Target sequence, a TetR-family transcriptional regulator from Bacillota: MSSKFLSLNPEKQERILNAALKEFALKGYENASTNEIVKTAGISKGLLFHYFNNKKELYQFLYNHFADVMVEEFFNELDLSERDIFERMKTLMILKNKLMARHPEVFDFMVAASMETAEEVKEILNNTNTELIQASYSRLFENIDITRFRDEVDIQRAINIIMWTLQGFSNQELEKAKKLNKAHHDFDEAFKEVEVYIEMMKKAFYKNV

Starting minibinder sequence, 73 residues: SGLTPQEAIEQIPFAKILSVQLYKQAKKEGIDDKELKEAYEELQDSVDNGNEDYDDIYRLYQKAMDAYKKARQ

Computed backbone of the complex, before any changes:
């Protein structure tokens, strides 16, 4: 990452990052303009190029930096002392949504990145996602209580089903938020629906439910 | 296998983590089973040495799980 950029006055850092997030979220990678970024941030083009050699390096920094920030904030707030995977996953989903609501410009950028098709940045997106998934699995599933599962259940496949179900709900809520053009979508009704599915899966996978 | 490289990357660490929880639980229950220990250690070694064949890793996980279930009976 660009350590020179991180040594900038925090106010100036914020202006540059917010301007870049907004432009990439609005236009996508290919159509985003560094001229619009510097105009919005109130800086010179020379200053931007001092820290980032080109648009690709700026995009790579934004994606990697904010992915790391969001993951670290997430795990700082997630209660990993909860050993019941269903309770942990409910907490995970609620926390993910709360964090996205707290960071609407980052959320908008991450949504646009998830839909990005530009070949120049595809490898960046795939590599970062792979690294985050691997790091997240070791932290997410630390100390789970496997004794709750019925003997006939393949625990790894059961947990995949749980994760895929919750991802499906997150994707649906994401699509609703895009259509409503709202960064702060009300997730309470979605969570009530998720709880119905969680209770069905507990009855299927857990002993004595 | 049938997994793409990305799918294998996602599943292999998961099997490793579950095997750790399995082995910890067995020790907590006082289970000292040779088959379980061997499967667990082979799985850990295989993943640590960079094995990306998920079918191999899953087989070791299942072997450990079966040994645990049998031993706690």
């Amino acid at each position: 990452m660009s350590s020179k950029f991180l040594s900038l006055n925090p106010e100036k850092q914020e202006r540059i990052l917010n301007a870049a997030l907004k432009e990439f979220a609005l236009k996508g990678y290919e159509n985003a303009s560094t001229n619009e970024i510097v105009k919005t941030a109130g800086i010179s083009k020379g200053l931007l190029f001092h820290y980032f050699n080109n648009k690709k390096e700026l995009y790579q920094f934004l994606y990697n930096h904010f992915a790391d920030v969001m993951v670290e904030e997430f795990f700082n707030e997630l209660d990993l002392s909860e050993r019941d995977i269903f309770e942990r996953m409910k907490t995970l989903m609620i926390l993910k949504n709360k964090l996205m609501a707290r960071h609407p410009e980052v959320f908008d950028f991450m949504v646009a990145a998830s839909m990005e098709t530009a070949e120049e940045v595809k490898e960046i997106l795939n590599n970062t996602n792979t690294e985050l998934i691997q790091a997240s699995y070791s932290r997410l599933f630390e100390n789970i209580d496997i004794t709750r599962f019925r003997d006939e259940v393949d625990i790894q496949r059961a947990i995949n089903i749980i994760m895929w179900t919750l991802q499906g709900f997150s994707n649906q809520e994401l699509e609703k938020a895009k259509k409503l053009n709202k960064a702060h979508h009300d997730f309470d009704e979605a969570f009530k629906e998720v709880e119905v599915y969680i209770e069905m899966m507990k009855k299927a996978f857990y002993k004595n439910v | 296998s049938g997994l793409t490289p990305q799918e294998a990357i996602e599943q292999i660490p998961f099997a490793k983590i579950l095997s750790v929880q399995l082995y910890k639980q067995a020790k907590k229950e006082g289970i000292d089973d040779k088959e379980l220990k061997e499967a667990y250690e082979e799985l850990q070694d295989s993943v640590d040495n960079g094995n990306e064949d998920y079918d191999d890793i899953y087989r070791l996980y299942q072997k450990a799980m079966d040994a645990y279930k049998k031993a706690r009976q």

The binder's first and third helices face a site made of target helices and loops. It combines hydrophobic side chains, including Phe141, Ile146, Ile155 and Ile159, with polar ones such as Asp151, Asp154, Gln156 and Arg157. Nothing here has been assayed: all structures and effects on binding are a model's predictions.

Q: Binder Tyr58, in helix 3, hydrogen-bonds to target Asp154 and Arg157. How does Tyr58Phe look for binding?

A: Poor; predicted binding deteriorates, so the starting sequence remains the working design. The variant cannot be placed reliably on the target. Phenylalanine lacks only the hydroxyl, which suggests that this polar group matters.

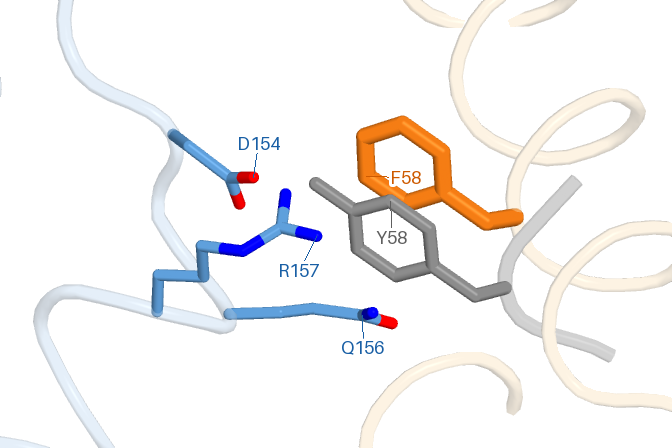
Tyr58Phe beside target Asp154, Gln156 and Arg157, with the old side chain gray, the new one orange and target residues blue. Only one of the repeated predictions is pictured each time, with dashes for its possible hydrogen bonds; the discussion ignores those that don't recur across predictions.

Q: Binder Leu22, in helix 1, rests against target Ile146. Should I worry that Leu22Lys might wreck binding?

A: Yes, binding is predicted to worsen. No dependable pose emerges, but a charged amine is probably a poor substitute for leucine against a hydrophobic partner.

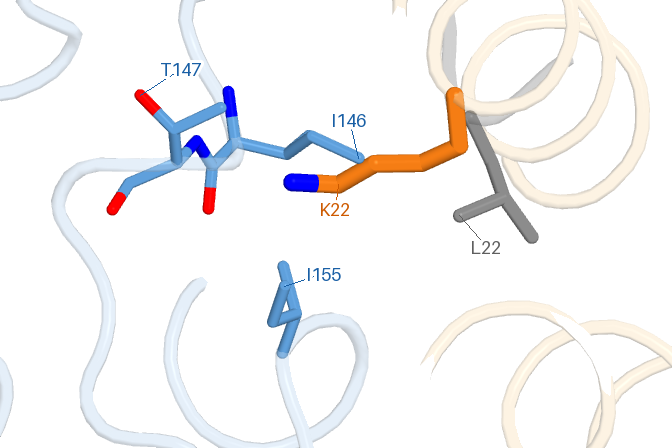
Leu22Lys laid onto the earlier design's pose, near target Ile146, Thr147 and Ile155.

Q: Binder Ile9, in helix 1, makes no consistent contact with the target. Does Ile9Val push affinity up or down?

A: Neither direction, the model suggests, and Ile9 stays. Valine finds no lasting partner either, so shortening this side chain probably costs little.

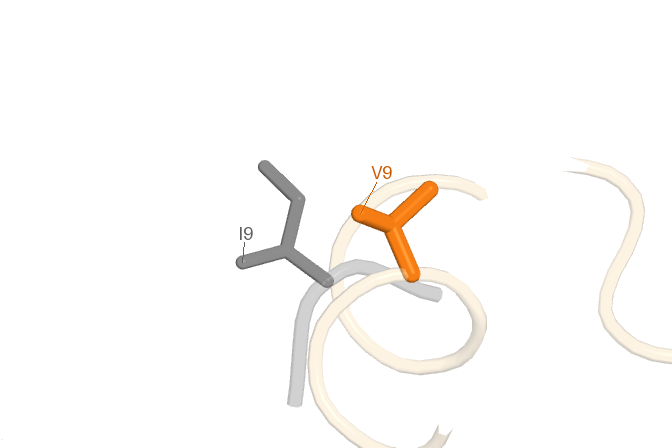
Ile9Val, with the old binder laid onto the new pose and no target residue near enough to draw.

Q: In binder helix 1, Ala15 grazes target Gln156 and Gln21 hydrogen-bonds to the backbone of target Asn143. In helix 3, Arg72 forms a salt bridge with target Asp151. How does Ala15Glu/Gln21Tyr/Arg72Asp look?

A: Unpromising; computed binding weakens. There is no trustworthy pose to inspect. Repulsion between the new aspartate and target Asp151 is plausible, but no single swap can take the blame.

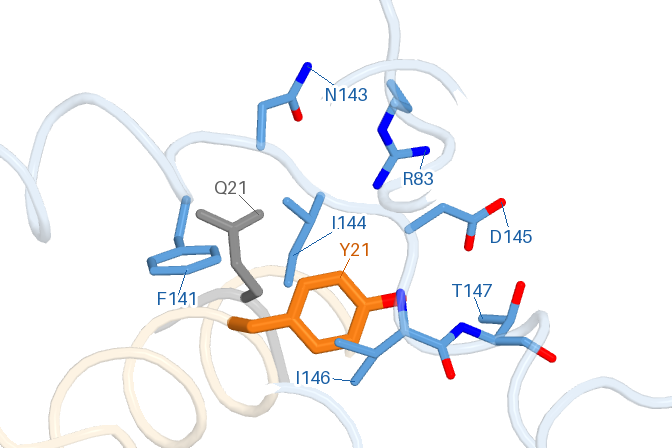
Gln21Tyr laid onto the earlier design's pose, among target residues including Phe141, Asn143 and Ile146.

Q: Binder Phe14, in helix 1, lies against target Tyr137, Phe141, Gln156 and Ile159. I'm worried Phe14Leu might spoil binding. Should I be?

A: No, it is predicted to enhance binding greatly, and Leu14 enters the working design. Leucine keeps those partners except Tyr137, which binder Glu10 now touches. Binder Ile17 also reaches target Glu142, while binder Gln21 loses its backbone hydrogen bond to target Asn143. The smaller hydrophobic side chain may let the helix settle more comfortably.

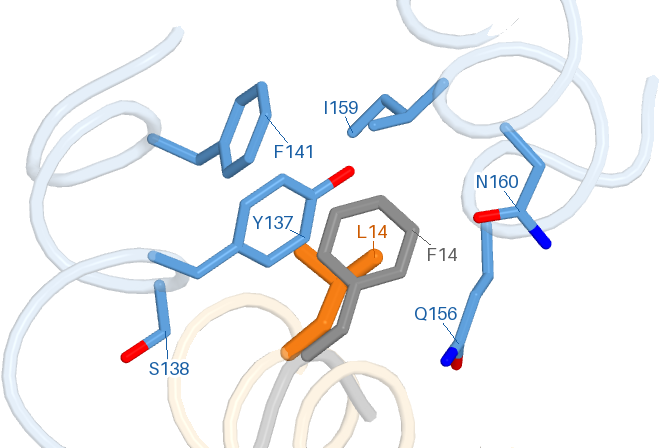
Phe14Leu with target Tyr137, Ser138, Phe141, Gln156, Ile159 and Asn160.

Q: Binder Tyr54, in helix 3, leans on target Gln156 and hydrogen-bonds to it. Which way does Tyr54Arg move affinity?

A: Down, by prediction. Arginine holds no stable contact with the target. The rigid tyrosine ring probably positions its hydrogen-bonding group better than a flexible chain can.

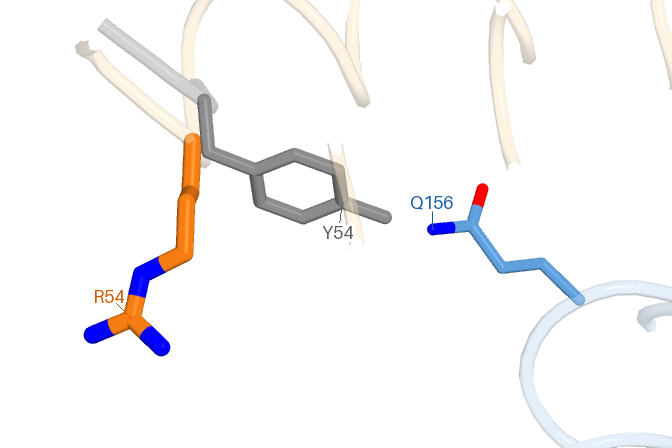
Tyr54Arg beside target Gln156.

Q: Binder Arg72 pairs with target Asp151 and sits near the positive charge of target Lys207. What is the outlook for Arg72Glu?

A: Very poor; modelled binding deteriorates sharply. The salt bridge disappears, and glutamate forms no lasting pair with Lys207 in exchange. An acid here is probably repelled by Asp151.

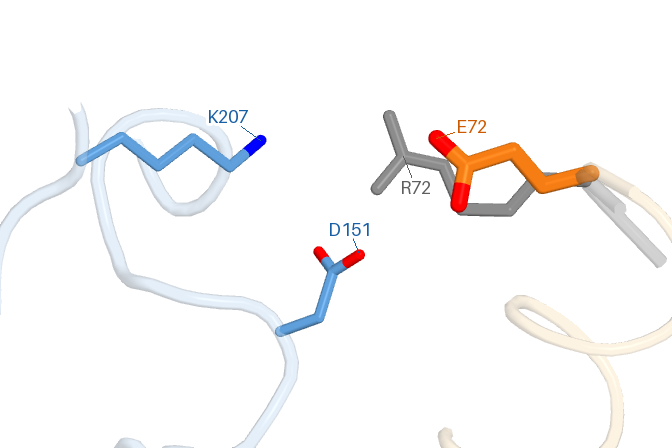
Arg72Glu with target Asp151 and Lys207.

Q: Binder Tyr58 still hydrogen-bonds to target Asp154 and Arg157, and rests against the latter. Is Tyr58Arg cause for concern?

A: No, binding is expected to improve, and the working design takes Arg58. It forms a salt bridge with Asp154 and a hydrogen bond to target Gln156. These polar interactions seem to outweigh the nearby like charge of Arg157.

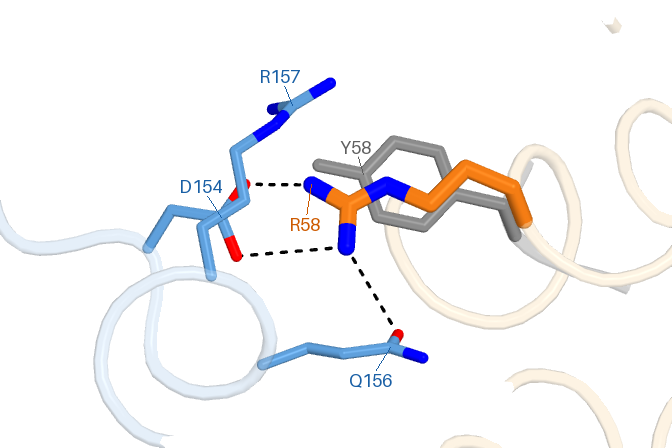
Tyr58Arg with target Asp154, Gln156 and Arg157.

Q: Binder Pro13, in helix 1, brushes target Ser138, while binder Arg58 and Arg72 pair with target Asp154 and Asp151. Does Pro13Ala/Arg58Tyr/Arg72Lys raise or lower affinity?

A: Neither; predicted affinity is about the same, and the working design stands. Binder Ala13 and Leu14 meet target Tyr137, and Tyr58 hydrogen-bonds to target Asp154 and Arg157. Both salt bridges and some packing elsewhere are lost, with Lys72 left near target Lys207. Gains and losses may cancel.

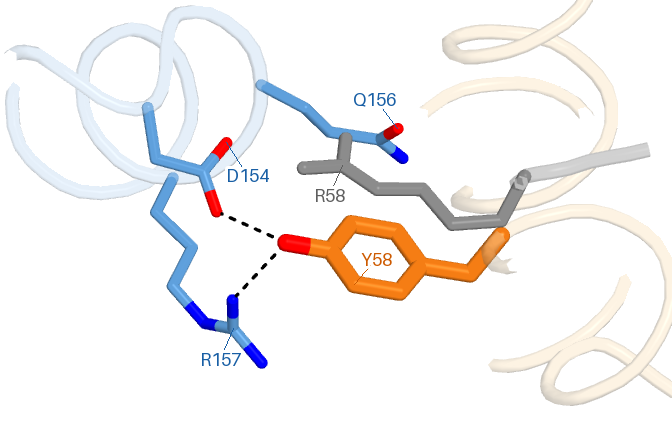
Arg58Tyr with target Asp154, Gln156 and Arg157.

Q: Binder Arg58 engages target Asp154 and Gln156 through its charged end. How does Arg58Phe look for binding?

A: Very poor, with a large predicted loss. Phenylalanine only skims target Asp154, Gln156 and Arg157. As with Tyr58Phe, a nonpolar ring appears ill suited to this polar patch.

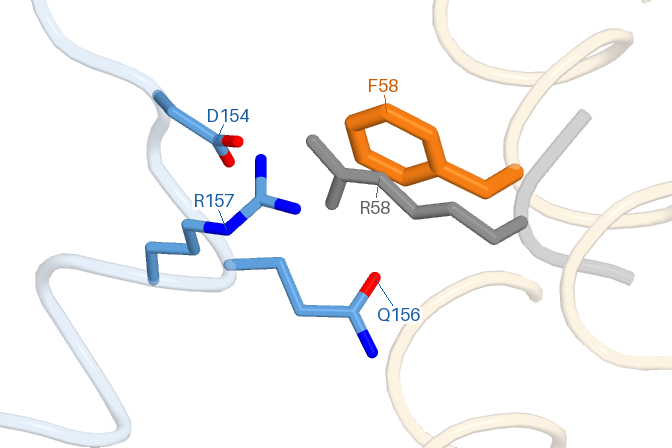
Arg58Phe with target Asp154, Gln156 and Arg157.

Q: Binder Pro13 lightly touches target Ser138. In helix 3, Tyr61 grazes target Ile155 and Gln156, and Arg72 pairs with target Asp151. Should I be wary of Pro13Asn/Tyr61Ser/Arg72Gln?

A: Yes, binding is predicted to suffer. None of the new residues keeps a regular contact. Binder Arg58 also loses its hydrogen bond to target Gln156, and Ile17 leaves target Glu142. Removing the positive charge at position 72 may contribute, though the swaps cannot be separated.

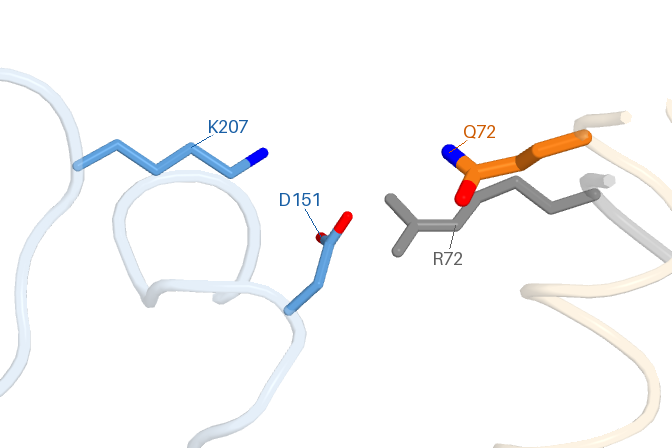
Arg72Gln with target Asp151 and Lys207.

Q: Binder Tyr68, in helix 3, only just reaches target Thr147. Would Tyr68Thr send affinity up or down?

A: Far down, in the model. Threonine has no settled target contact. Among other shifts, binder Lys69 loses its hydrogen bond to the backbone of target Asp151, and Ile17 leaves target Glu142. Tyrosine's faint contact does not explain so large an effect; perhaps its ring supports the binder's own helix packing.

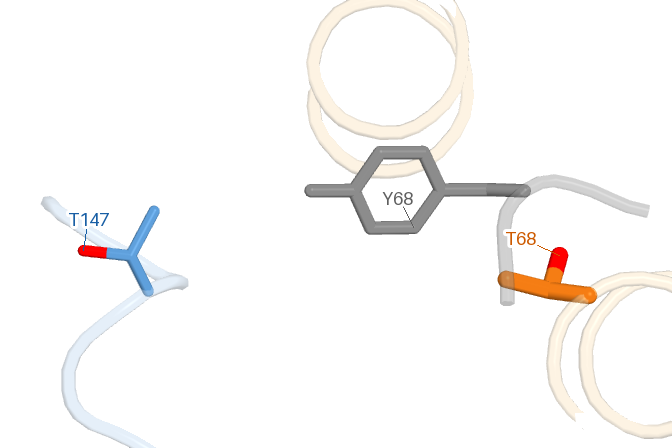
Tyr68Thr beside target Thr147.

Q: Along binder helix 1, Pro13 brushes target Ser138, Ile17 lies against target Ser138 and Glu142, and Val20 has no regular partner. How does Pro13Ala/Ile17Ala/Val20Lys look?

A: Promising: predicted binding improves, and all three swaps join the working design. Ala13 nestles against target Ile133, Gln134 and Tyr137, and Ala17 against target Tyr137 and Phe141, while Lys20 merely skims Ser138 and Glu142. Binder Gln6 gains a hydrogen bond to target Asn129. Small side chains may allow a closer approach, and removing proline may steady the helix, but the credit belongs to the set.

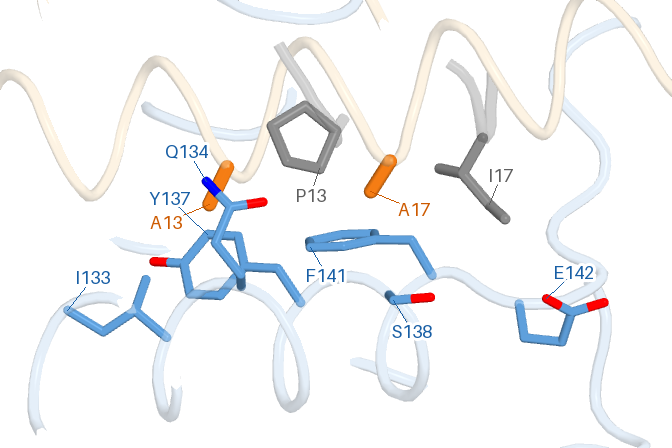
Ile17Ala and Pro13Ala with target Ile133, Gln134, Tyr137, Ser138, Phe141 and Glu142.

Q: Binder Ala13 touches target Ile133, Gln134 and Tyr137. Binder Gln21 now hydrogen-bonds to target Glu142 and the Asn143 backbone, and Arg58 pairs with target Asp154. Am I right to fear Ala13Tyr/Gln21Tyr/Arg58Leu?

A: Yes, computed binding is much worse. Tyr13 loses Ile133, Tyr21 keeps the backbone bond but loses the one to Glu142, and Leu58 scarcely reaches target Gln156. Binder Lys24 also loses its salt bridge with Glu142. A nonpolar residue at position 58 is a likely contributor, given Arg58Phe, though it is not isolated here.

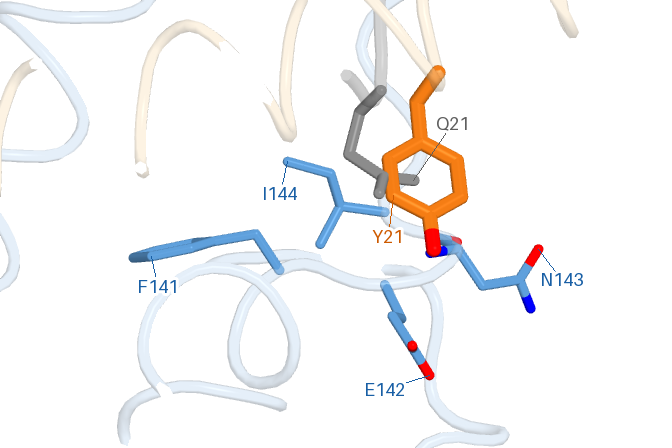
Gln21Tyr with target Phe141, Glu142, Asn143 and Ile144.

Q: Binder Leu18, in helix 1, sits against target Ile155, Gln156 and Ile159. In your opinion, does Leu18Tyr push affinity up or down?

A: Down, according to the prediction. Tyrosine keeps those partners, adds target Phe141 and hydrogen-bonds to Gln156. However, binder Arg58 loses its hydrogen bond to Gln156, Tyr61 its packing there, and Gln21 its bond to target Glu142. The bulkier ring probably gains contacts at its neighbors' expense.

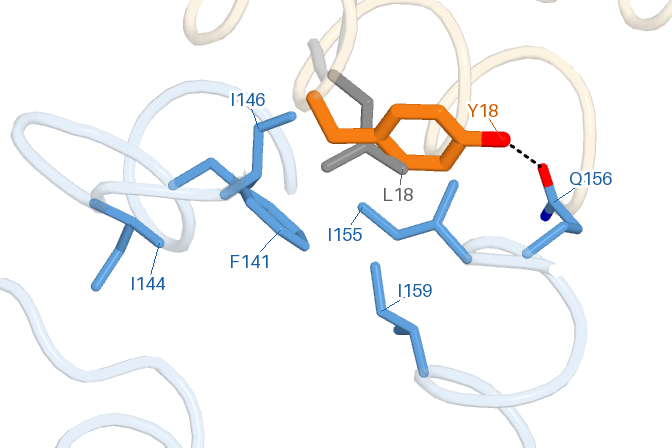
Leu18Tyr with target Phe141, Ile144, Ile146, Ile155, Gln156 and Ile159.

Q: Binder Arg58 has a salt bridge to target Asp154 and a hydrogen bond to target Gln156. How does Arg58Lys look?

A: Unremarkable, with predicted binding essentially unchanged, so Arg58 stays. Lysine shows neither interaction and remains near target Arg157. The contacts do not explain this tolerance; being polar may matter more here than making one particular bond.

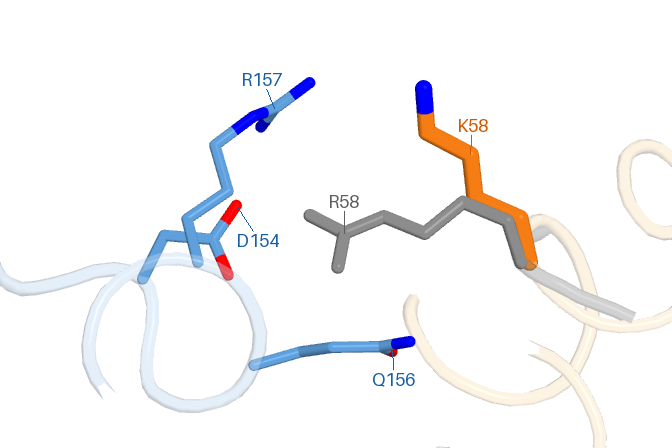
Arg58Lys with target Asp154, Gln156 and Arg157.

The best design overall carries Pro13Ala/Phe14Leu/Ile17Ala/Val20Lys/Tyr58Arg. It is predicted to bind far better than the start, with a confidently modelled interface.

Its sequence: SGLTPQEAIEQIALAKALSKQLYKQAKKEGIDDKELKEAYEELQDSVDNGNEDYDDIRRLYQKAMDAYKKARQ

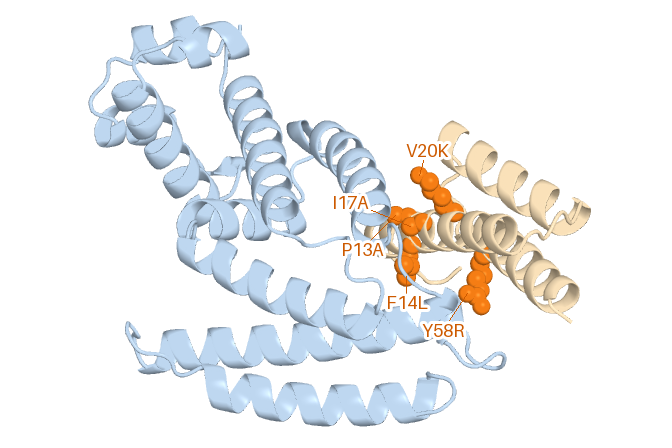
The whole final complex, with the target pale blue, the binder pale orange and the side chains that differ from the start as orange spheres.

Against this target, the predictions favor a first helix with a compact hydrophobic face. Leucine suits binder positions 14 and 18 better than the aromatic alternatives tried, covering target Phe141, Ile155 and Ile159 between them, while Leu22 meets target Ile146. Alanines at 13 and 17, beside target Tyr137, are favored as a set with Lys20. Hydrogen bonds flank this face, from binder Gln11 to target Gln156 and Asn160, and from binder Gln21 to target Glu142 and Asn143.

On the third helix, they favor Tyr54 facing target Gln156 and a polar residue at 58, preferably arginine or lysine, near target Asp154. Tyr68 is worth keeping despite its slight contact. A positive residue seems safest at 72, although the final model shows no salt bridge there. The changes to avoid are a nonpolar residue at 58, an acid at 72, lysine at 22, extra bulk at 14 or 18, arginine at 54 and threonine at 68.